# Designing a minibinder for Cys-tRNA(Pro)/Cys-tRNA(Cys) deacylase

The target is Cys-tRNA(Pro)/Cys-tRNA(Cys) deacylase from Coriobacteriales.

Target sequence: MAKKDKVQKTNAMRELDRAGISYEARELEGEEDISRGLGVRMAHEAGEDPDSAFKTLVCVAPSGNHVVCCIPVAQEVDLKKAAAAAGEKSLTLFPWRELEGLTGYVRGGCSPIGMKRQLPTLIDERAQLFERISVSGGRRGLSLMVEPDALLDFLGASYADITRV

Starting binder sequence: DKEFKKEIINIIEFIGKKYPSPRIQQRKDFIVKYLKNVDPNDDEEILEALIQFLKYVAKKVKQ

Predicted starting complex, target first:
Amino acid sequence: MAKKDKVQKTNAMRELDRAGISYEARELEGEEDISRGLGVRMAHEAGEDPDSAFKTLVCVAPSGNHVVCCIPVAQEVDLKKAAAAAGEKSLTLFPWRELEGLTGYVRGGCSPIGMKRQLPTLIDERAQLFERISVSGGRRGLSLMVEPDALLDFLGASYADITRV
Amino acid sequence: DKEFKKEIINIIEFIGKKYPSPRIQQRKDFIVKYLKNVDPNDDEEILEALIQFLKYVAKKVKQ
């Protein structure tokens, strides 16, 4: 007799499960204000600090190296600071149309966890203000609440100051 | 209050010295940096930073 799962796990969730890392998955109902307020709306509905919701941006250097930047959803990446933190001369945002080919994730569902290939990752140092932060779970409307140090260690990431003032 | 903020930073530094693990040091360095940019009249934010640091240290020492 086959077991039925009500929630389909993403690759991000499967990777955390395999690593024994605790997380809480949350799904947003509806699609109000999807383009800019999704992370803030999900945090508000969960009763958590909106500043603890993080988005994932992929950057590329002239070298061809990619750098993943996880920053608060209300902030913008400072490409100069991110380049310095990554040891690159400069960075530009990776084209969203090519994101799925590189990461395996679509726009609005890009998780730092479970990308097709492991990329160097920076987490904005403000993550350290919170016991837990949310990142995309790998599809639109899905977020994962995780302890920031556990995420950092799992990704082999570094904390850095990478947001614009 | 500038004196209050200075005292809170001193407490955070003292706790960091008592618990020298790399992760506690990294968090201490960040919280001190954060507090240096907080409005010294925002006593609630200054205290919250200390409380969050204490919670973090307690968790790491327990583990």

Every structure and binding outcome here comes from computation, and none has been measured.

## 1. N10D

What happens when N10D puts a negative charge on the binder's first helix?

Prediction: The variant ranks about the same as the start, which remains the parent sequence. Neither Asn10 nor the aspartate replacing it makes lasting contact with the target.

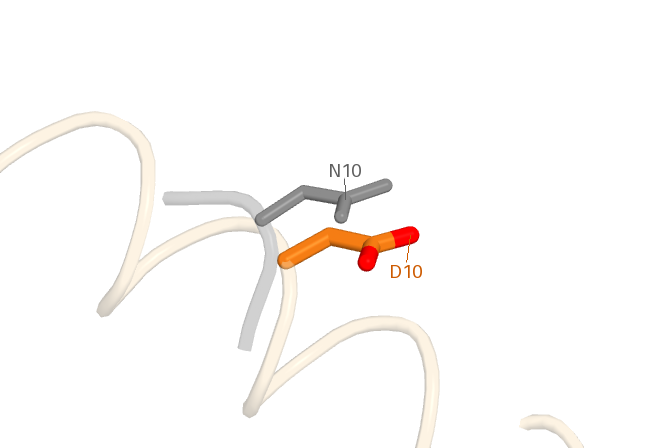
N10D, with the old side chain in gray and the new in orange; target residues, otherwise blue, are too distant to appear. Dashes in these pictures mark polar contacts in a single prediction; the text goes by what most predictions agree on, which may be fewer bonds.

## 2. Q26M/F30K/Y34F

How does the binder fare with Q26M/F30K/Y34F on its second helix?

Prediction: It ranks worse. In the parent sequence, Phe30 rests against the target's Glu125, Arg126, Gln128 and Leu129, while binder Tyr34 leans on that same leucine. The variant docks differently: its Lys30 pairs with target Asp149, and its Phe34 covers much of the former Phe30 site. Its Met26 loses the glutamine's faint contact with target Gln128 and Tyr159. The new arrangement seems an incomplete substitute for the old.

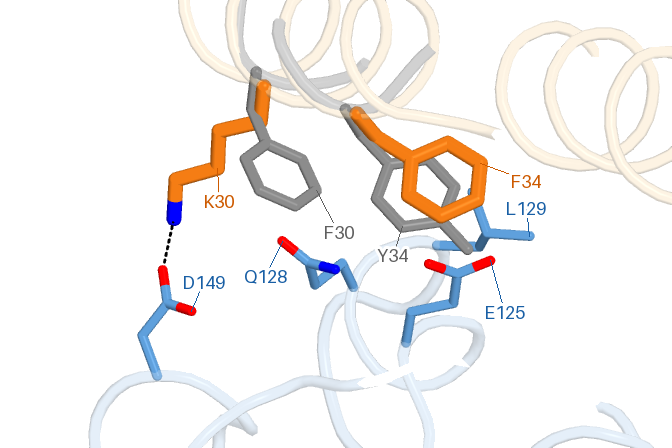
F30K and Y34F near target Glu125, Gln128, Leu129 and Asp149, with the old binder laid onto the new pose.

## 3. A49V

Does A49V, a small gain in bulk on the binder's third helix, matter?

Prediction: The mutation is predicted to be beneficial, and it joins the parent sequence. Neither alanine nor valine here stays in touch with the target, so contacts do not explain the gain. Valine may improve packing within the binder.

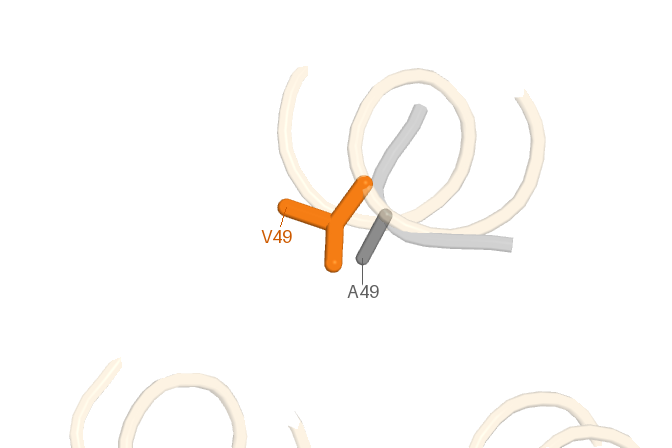
A49V, with no target residue near enough to draw.

## 4. Q26G/R27W/F30N

What should we expect from Q26G/R27W/F30N on the second helix?

Prediction: The variant ranks far worse, and no reliable docking emerges. In the parent sequence, Arg27 lies against target Gln128, hydrogen-bonds to its backbone and forms a salt bridge with target Asp149. Tryptophan lacks that charge, the binder's Phe30 ring is gone, and glycine tends to loosen helices. Any of these could contribute.

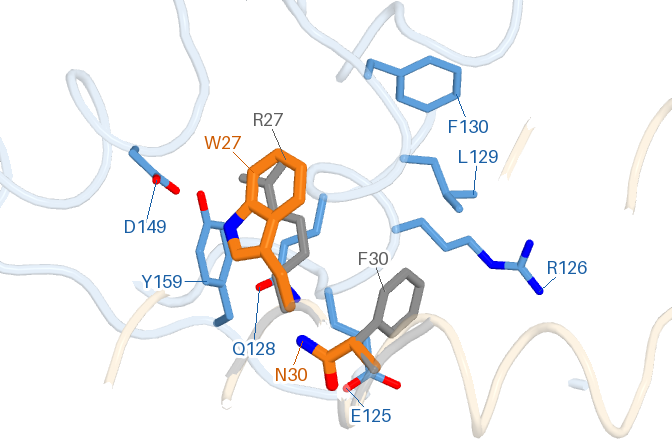
R27W and F30N laid onto the earlier pose, near target Glu125, Gln128, Leu129 and Asp149.

## 5. Q26L/F30R/Y56N

Where does Q26L/F30R/Y56N, spanning the second and third helices, leave the design?

Prediction: Its predicted affinity is much lower, and its placement on the target is uncertain. Besides Phe30, the binder gives up Tyr56, which sits against target Asp149 and hydrogen-bonds to it. Losing both rings plausibly undermines two parts of the interface at once.

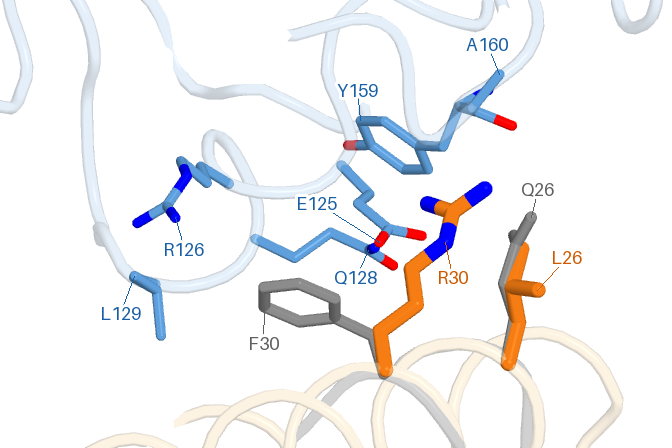
F30R and Q26L laid onto the earlier pose, near target Glu125, Gln128, Leu129 and Tyr159.

## 6. Q26R/F30Y/Y56R

And Q26R/F30Y/Y56R, which brings in two arginines and keeps binder position 30 aromatic?

Prediction: It ranks far worse, with no dependable pose. Extra positive charge is evidently not enough, even facing an acidic site. The added hydroxyl at binder position 30 or the loss of the Tyr56 ring may hurt, but the mutations cannot be separated.

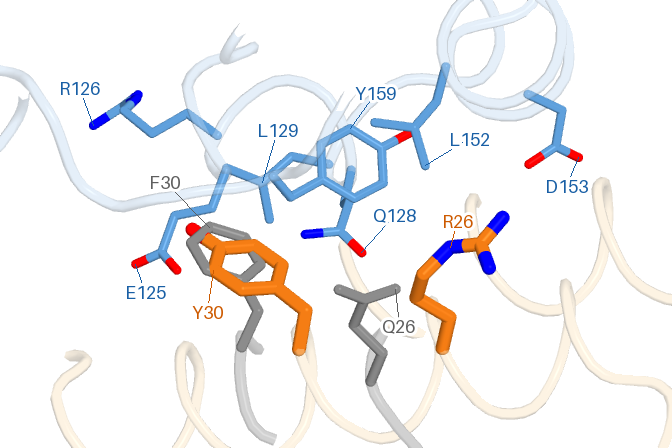
F30Y and Q26R near target Glu125, Gln128, Leu129, Asp153 and Tyr159.

## 7. K33Y/K59L/K60N

What follows when K33Y/K59L/K60N replaces three binder lysines with uncharged residues?

Prediction: The predicted affinity decreases sharply. Binder Lys33, on the second helix, pairs with target Glu125, while binder Lys59 and Lys60, on the third, pair with target Glu131 and Asp149 respectively. The new tyrosine only grazes target Glu125 and Asp161, and the other replacements find no regular partner. New links from binder Arg27 to target Gln128 and binder Lys55 to target Glu131 apparently cannot repay the lost attraction.

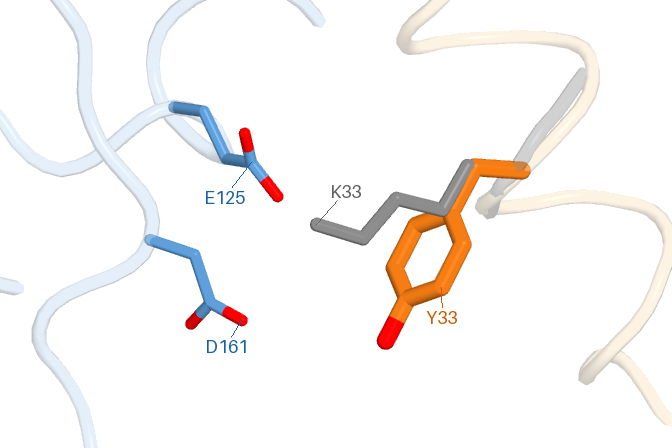
K33Y beside target Glu125 and Asp161.

## 8. F30V/K33I/Y34I

How do the branched hydrophobic residues of F30V/K33I/Y34I suit the second helix?

Prediction: The combination is predicted to be strongly deleterious, and the complex cannot be modelled with confidence. It removes the rings that meet target Leu129 and the charge that meets target Glu125. Valine and isoleucine offer less reach and no flat face, which may leave this patch poorly covered.

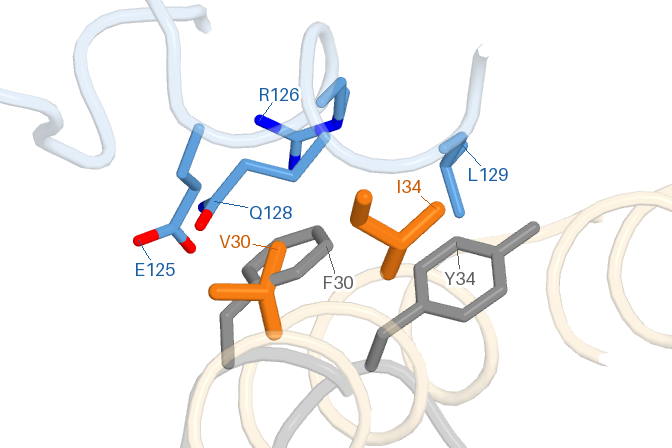
F30V and Y34I near target Glu125, Arg126, Gln128 and Leu129.

## 9. K33R/Y56S/K59R

What comes of K33R/Y56S/K59R, which keeps two charges and shrinks a side chain?

Prediction: The design ranks worse. Binder Arg33 preserves the salt bridge to target Glu125, and binder Arg59 pairs with target Glu147 in place of Glu131. Target Asp149, however, loses its contact with binder position 56, its bridge to binder Lys60 and its packing against binder Arg23. These losses probably outweigh a new hydrogen bond from binder Gln26 to the backbone of target Tyr159.

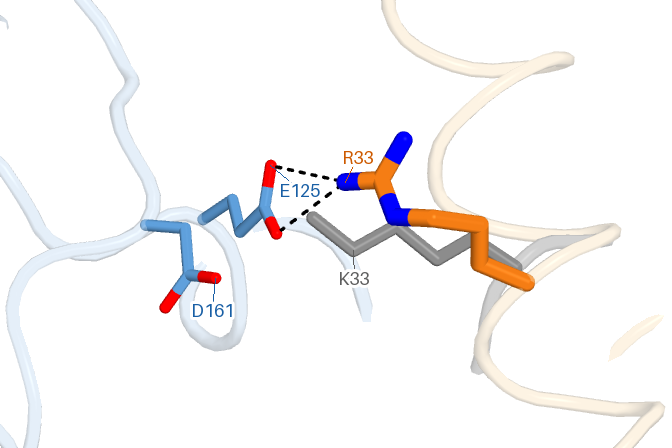
K33R beside target Glu125 and Asp161.

## 10. K33D

What does reversing a single binder charge with K33D do?

Prediction: The predicted affinity is lower. The salt bridge to target Glu125 disappears, and the aspartate finds nothing to replace it. A short acidic side chain is probably a poor match for the target's Glu125 and Asp161.

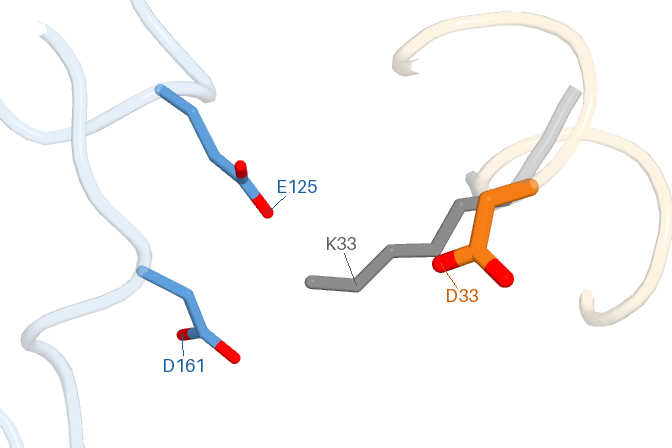
K33D with target Glu125 and Asp161.

## 11. R27L

How does the binder respond to R27L, a hydrophobic substitution on its second helix?

Prediction: It ranks far worse. Leucine still lies against target Gln128, but its side chain can neither hydrogen-bond to that backbone nor pair with target Asp149. Binder Phe30 also comes away from target Gln128, and binder Tyr34 from target Leu129, despite new contacts elsewhere. The arginine's polar links seem to help seat the helix.

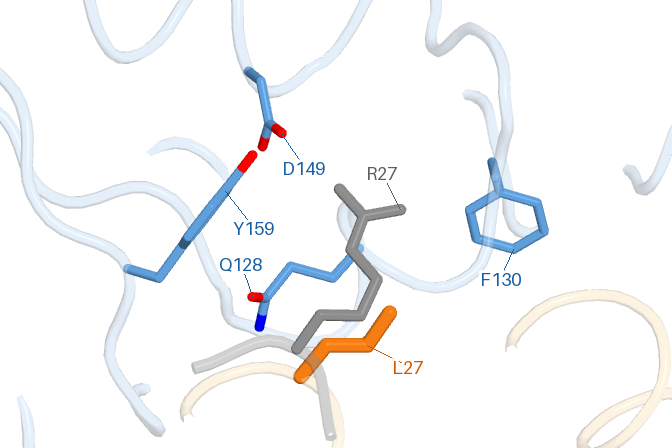
R27L among target Gln128, Phe130, Asp149 and Tyr159.

## 12. K33R

What about K33R on its own?

Prediction: The mutation is predicted to be neutral, and the parent sequence keeps its lysine. Either residue forms the salt bridge with target Glu125, so charge appears to matter more than shape here. This also points to the other mutations as the likelier source of the loss in variant 9.

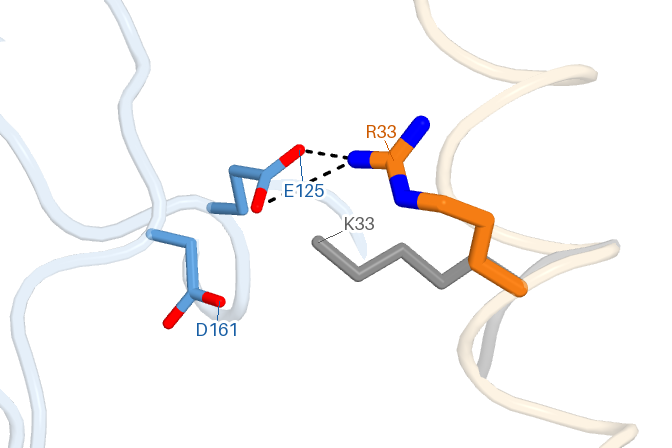
K33R with target Glu125 and Asp161.

## 13. E3Q/K5R/K59R

What is the effect of E3Q/K5R/K59R, on the first and third helices?

Prediction: The predicted affinity increases, and all three mutations join A49V in the parent sequence. Binder positions 3 and 5 have no persistent target contact before or after. Binder Arg59 only brushes target Glu131 and Glu147, whereas the lysine forms a salt bridge with Glu131. The contacts do not account for the gain, and no single mutation can take credit.

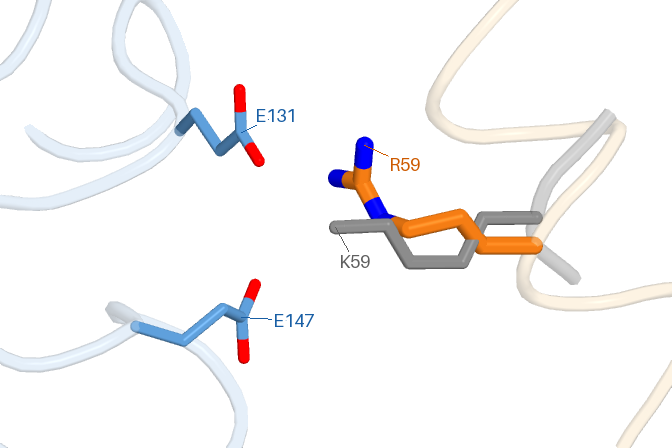
K59R near target Glu131 and Glu147.

## 14. K6Q

Does anything change when K6Q removes a charge from the first helix?

Prediction: The predicted affinity is essentially unchanged, and the mutation is not kept. Neither residue at binder position 6 engages the target. Binder Arg59 settles against target Glu131, without evident benefit.

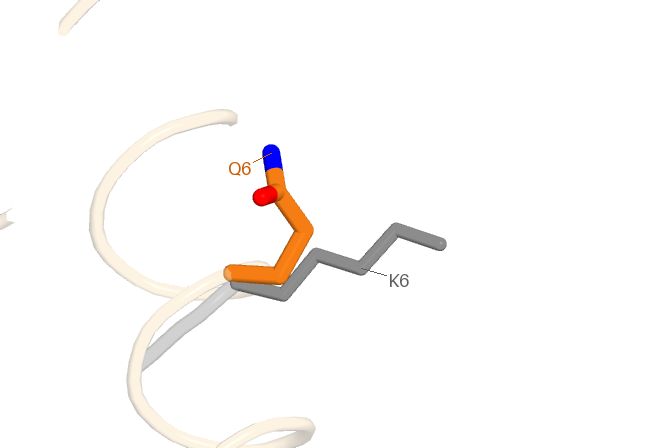
K6Q, with no target residue close enough to show.

## 15. Y56L

How does Y56L, exchanging an aromatic side chain for an aliphatic one, play out?

Prediction: The variant ranks far worse. Leucine scarcely reaches target Asp149 and has no hydroxyl to offer it. Binder Lys60 also loses its bridge to that aspartate, although binder Lys55 gains one to target Glu131. The tyrosine may both hold the aspartate and help position the binder's Lys60.

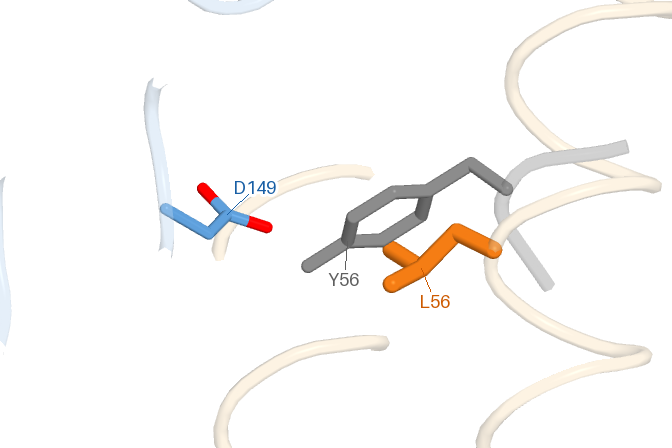
Y56L beside target Asp149.

## 16. R27Q

What if R27Q makes binder position 27 polar but uncharged?

Prediction: The predicted affinity decreases. Glutamine keeps the packing and backbone hydrogen bond with target Gln128 but loses the salt bridge to target Asp149. New contacts from binder Arg59 to target Glu131 and binder Lys60 to target Glu147 do not compensate. Set beside the larger drop with leucine, this suggests that both charge and hydrogen bonding count.

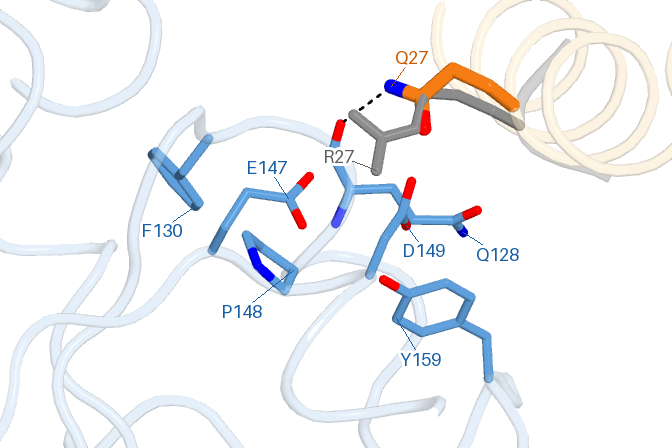
R27Q near target Gln128, Phe130, Glu147 and Asp149.

## 17. R27K/E48N/K60L

Where does R27K/E48N/K60L land, with lysine now at binder position 27?

Prediction: It ranks worse. Binder Lys27 keeps the hydrogen bond to the backbone of target Gln128, but neither the packing nor the bridge to target Asp149. K60L removes another bridge to that aspartate, while binder position 48 stays out of contact. Lysine seems unable to span both partners as arginine does, though its share of the loss is unknown.

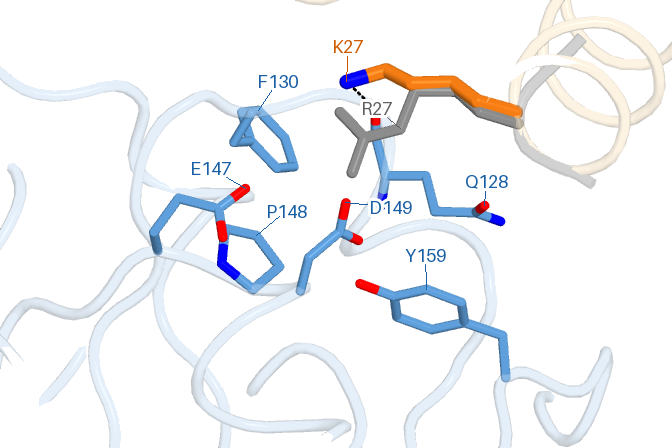
R27K near target Gln128, Phe130, Glu147 and Asp149.

## 18. F30A/E48K/Y56W

What results when F30A/E48K/Y56W removes one ring, flips a charge and enlarges another ring?

Prediction: The set is predicted to be deleterious. Binder Ala30 touches only Gln128 of the target patch that phenylalanine covers. Binder Trp56 merely skims target Glu147 and Asp149, and binder Lys60 loses its salt bridge. A new bridge from binder Lys48 to target Asp49 and an added hydrogen bond from binder Arg27 to target Gln128 may cushion these losses.

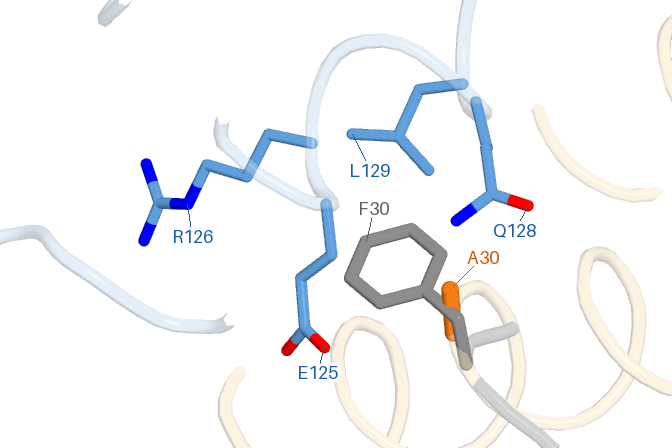
F30A near target Glu125, Arg126, Gln128 and Leu129.

## 19. F30R

What does F30R do by itself?

Prediction: The predicted affinity is far lower, and no trustworthy pose is found. Arginine replaces the ring that covers target Glu125, Arg126, Gln128 and Leu129. Despite the glutamate, this patch appears to prefer a flat, nonpolar partner. This mutation could alone account for the outcome of variant 5.

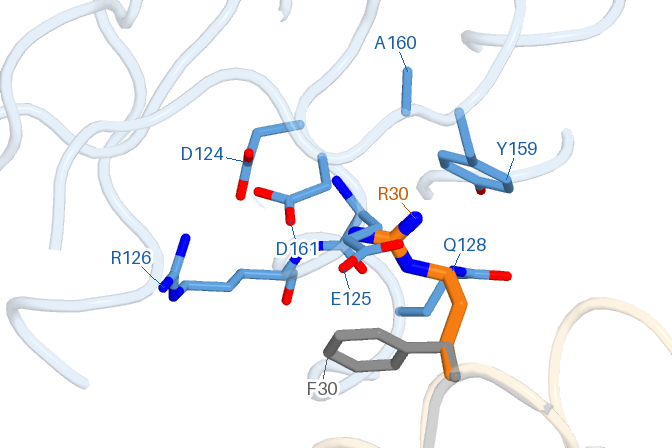
F30R laid onto the earlier pose, near target Glu125, Arg126, Gln128 and Asp161.

## The best design and what the target asks for

The best design is variant 13, which carries E3Q/K5R/A49V/K59R and ranks far better than the start.

Final sequence: DKQFRKEIINIIEFIGKKYPSPRIQQRKDFIVKYLKNVDPNDDEEILEVLIQFLKYVARKVKQ

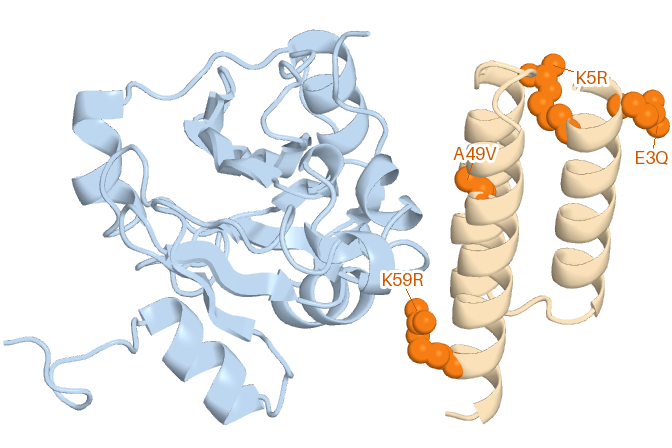
The final complex, with the target in pale blue, the binder in pale orange and side chains that differ from the start as orange spheres.

Its interface is predicted with confidence, and its main contacts are all inherited from the start. The retained mutations lie outside that core, and why they help remains unclear.

Around target Asp149, the predictions favor positive charges and a hydrogen-bonding ring. Binder Arg27 links that aspartate to the backbone of target Gln128, and binder Tyr56 supplies packing and a hydrogen bond. Binder Lys60 and Arg23 add salt bridges, the latter also reaching target Asp153, although Lys60 is never mutated alone and Arg23 is never mutated at all.

Along the target helix from Glu125 to Leu129, the predictions favor phenylalanine at binder position 30 and either lysine or arginine at 33. Binder Tyr34 adds cover over target Leu129, but its own contribution is untested.

On the binder, the predictions argue against a charge at position 30, an acid at 33, a neutral residue at 27 and leucine at 56. Every variant that replaces Arg27, Phe30 or Tyr56 ranks below its parent sequence, so the favored course is to preserve these residues and explore the positions outside the core.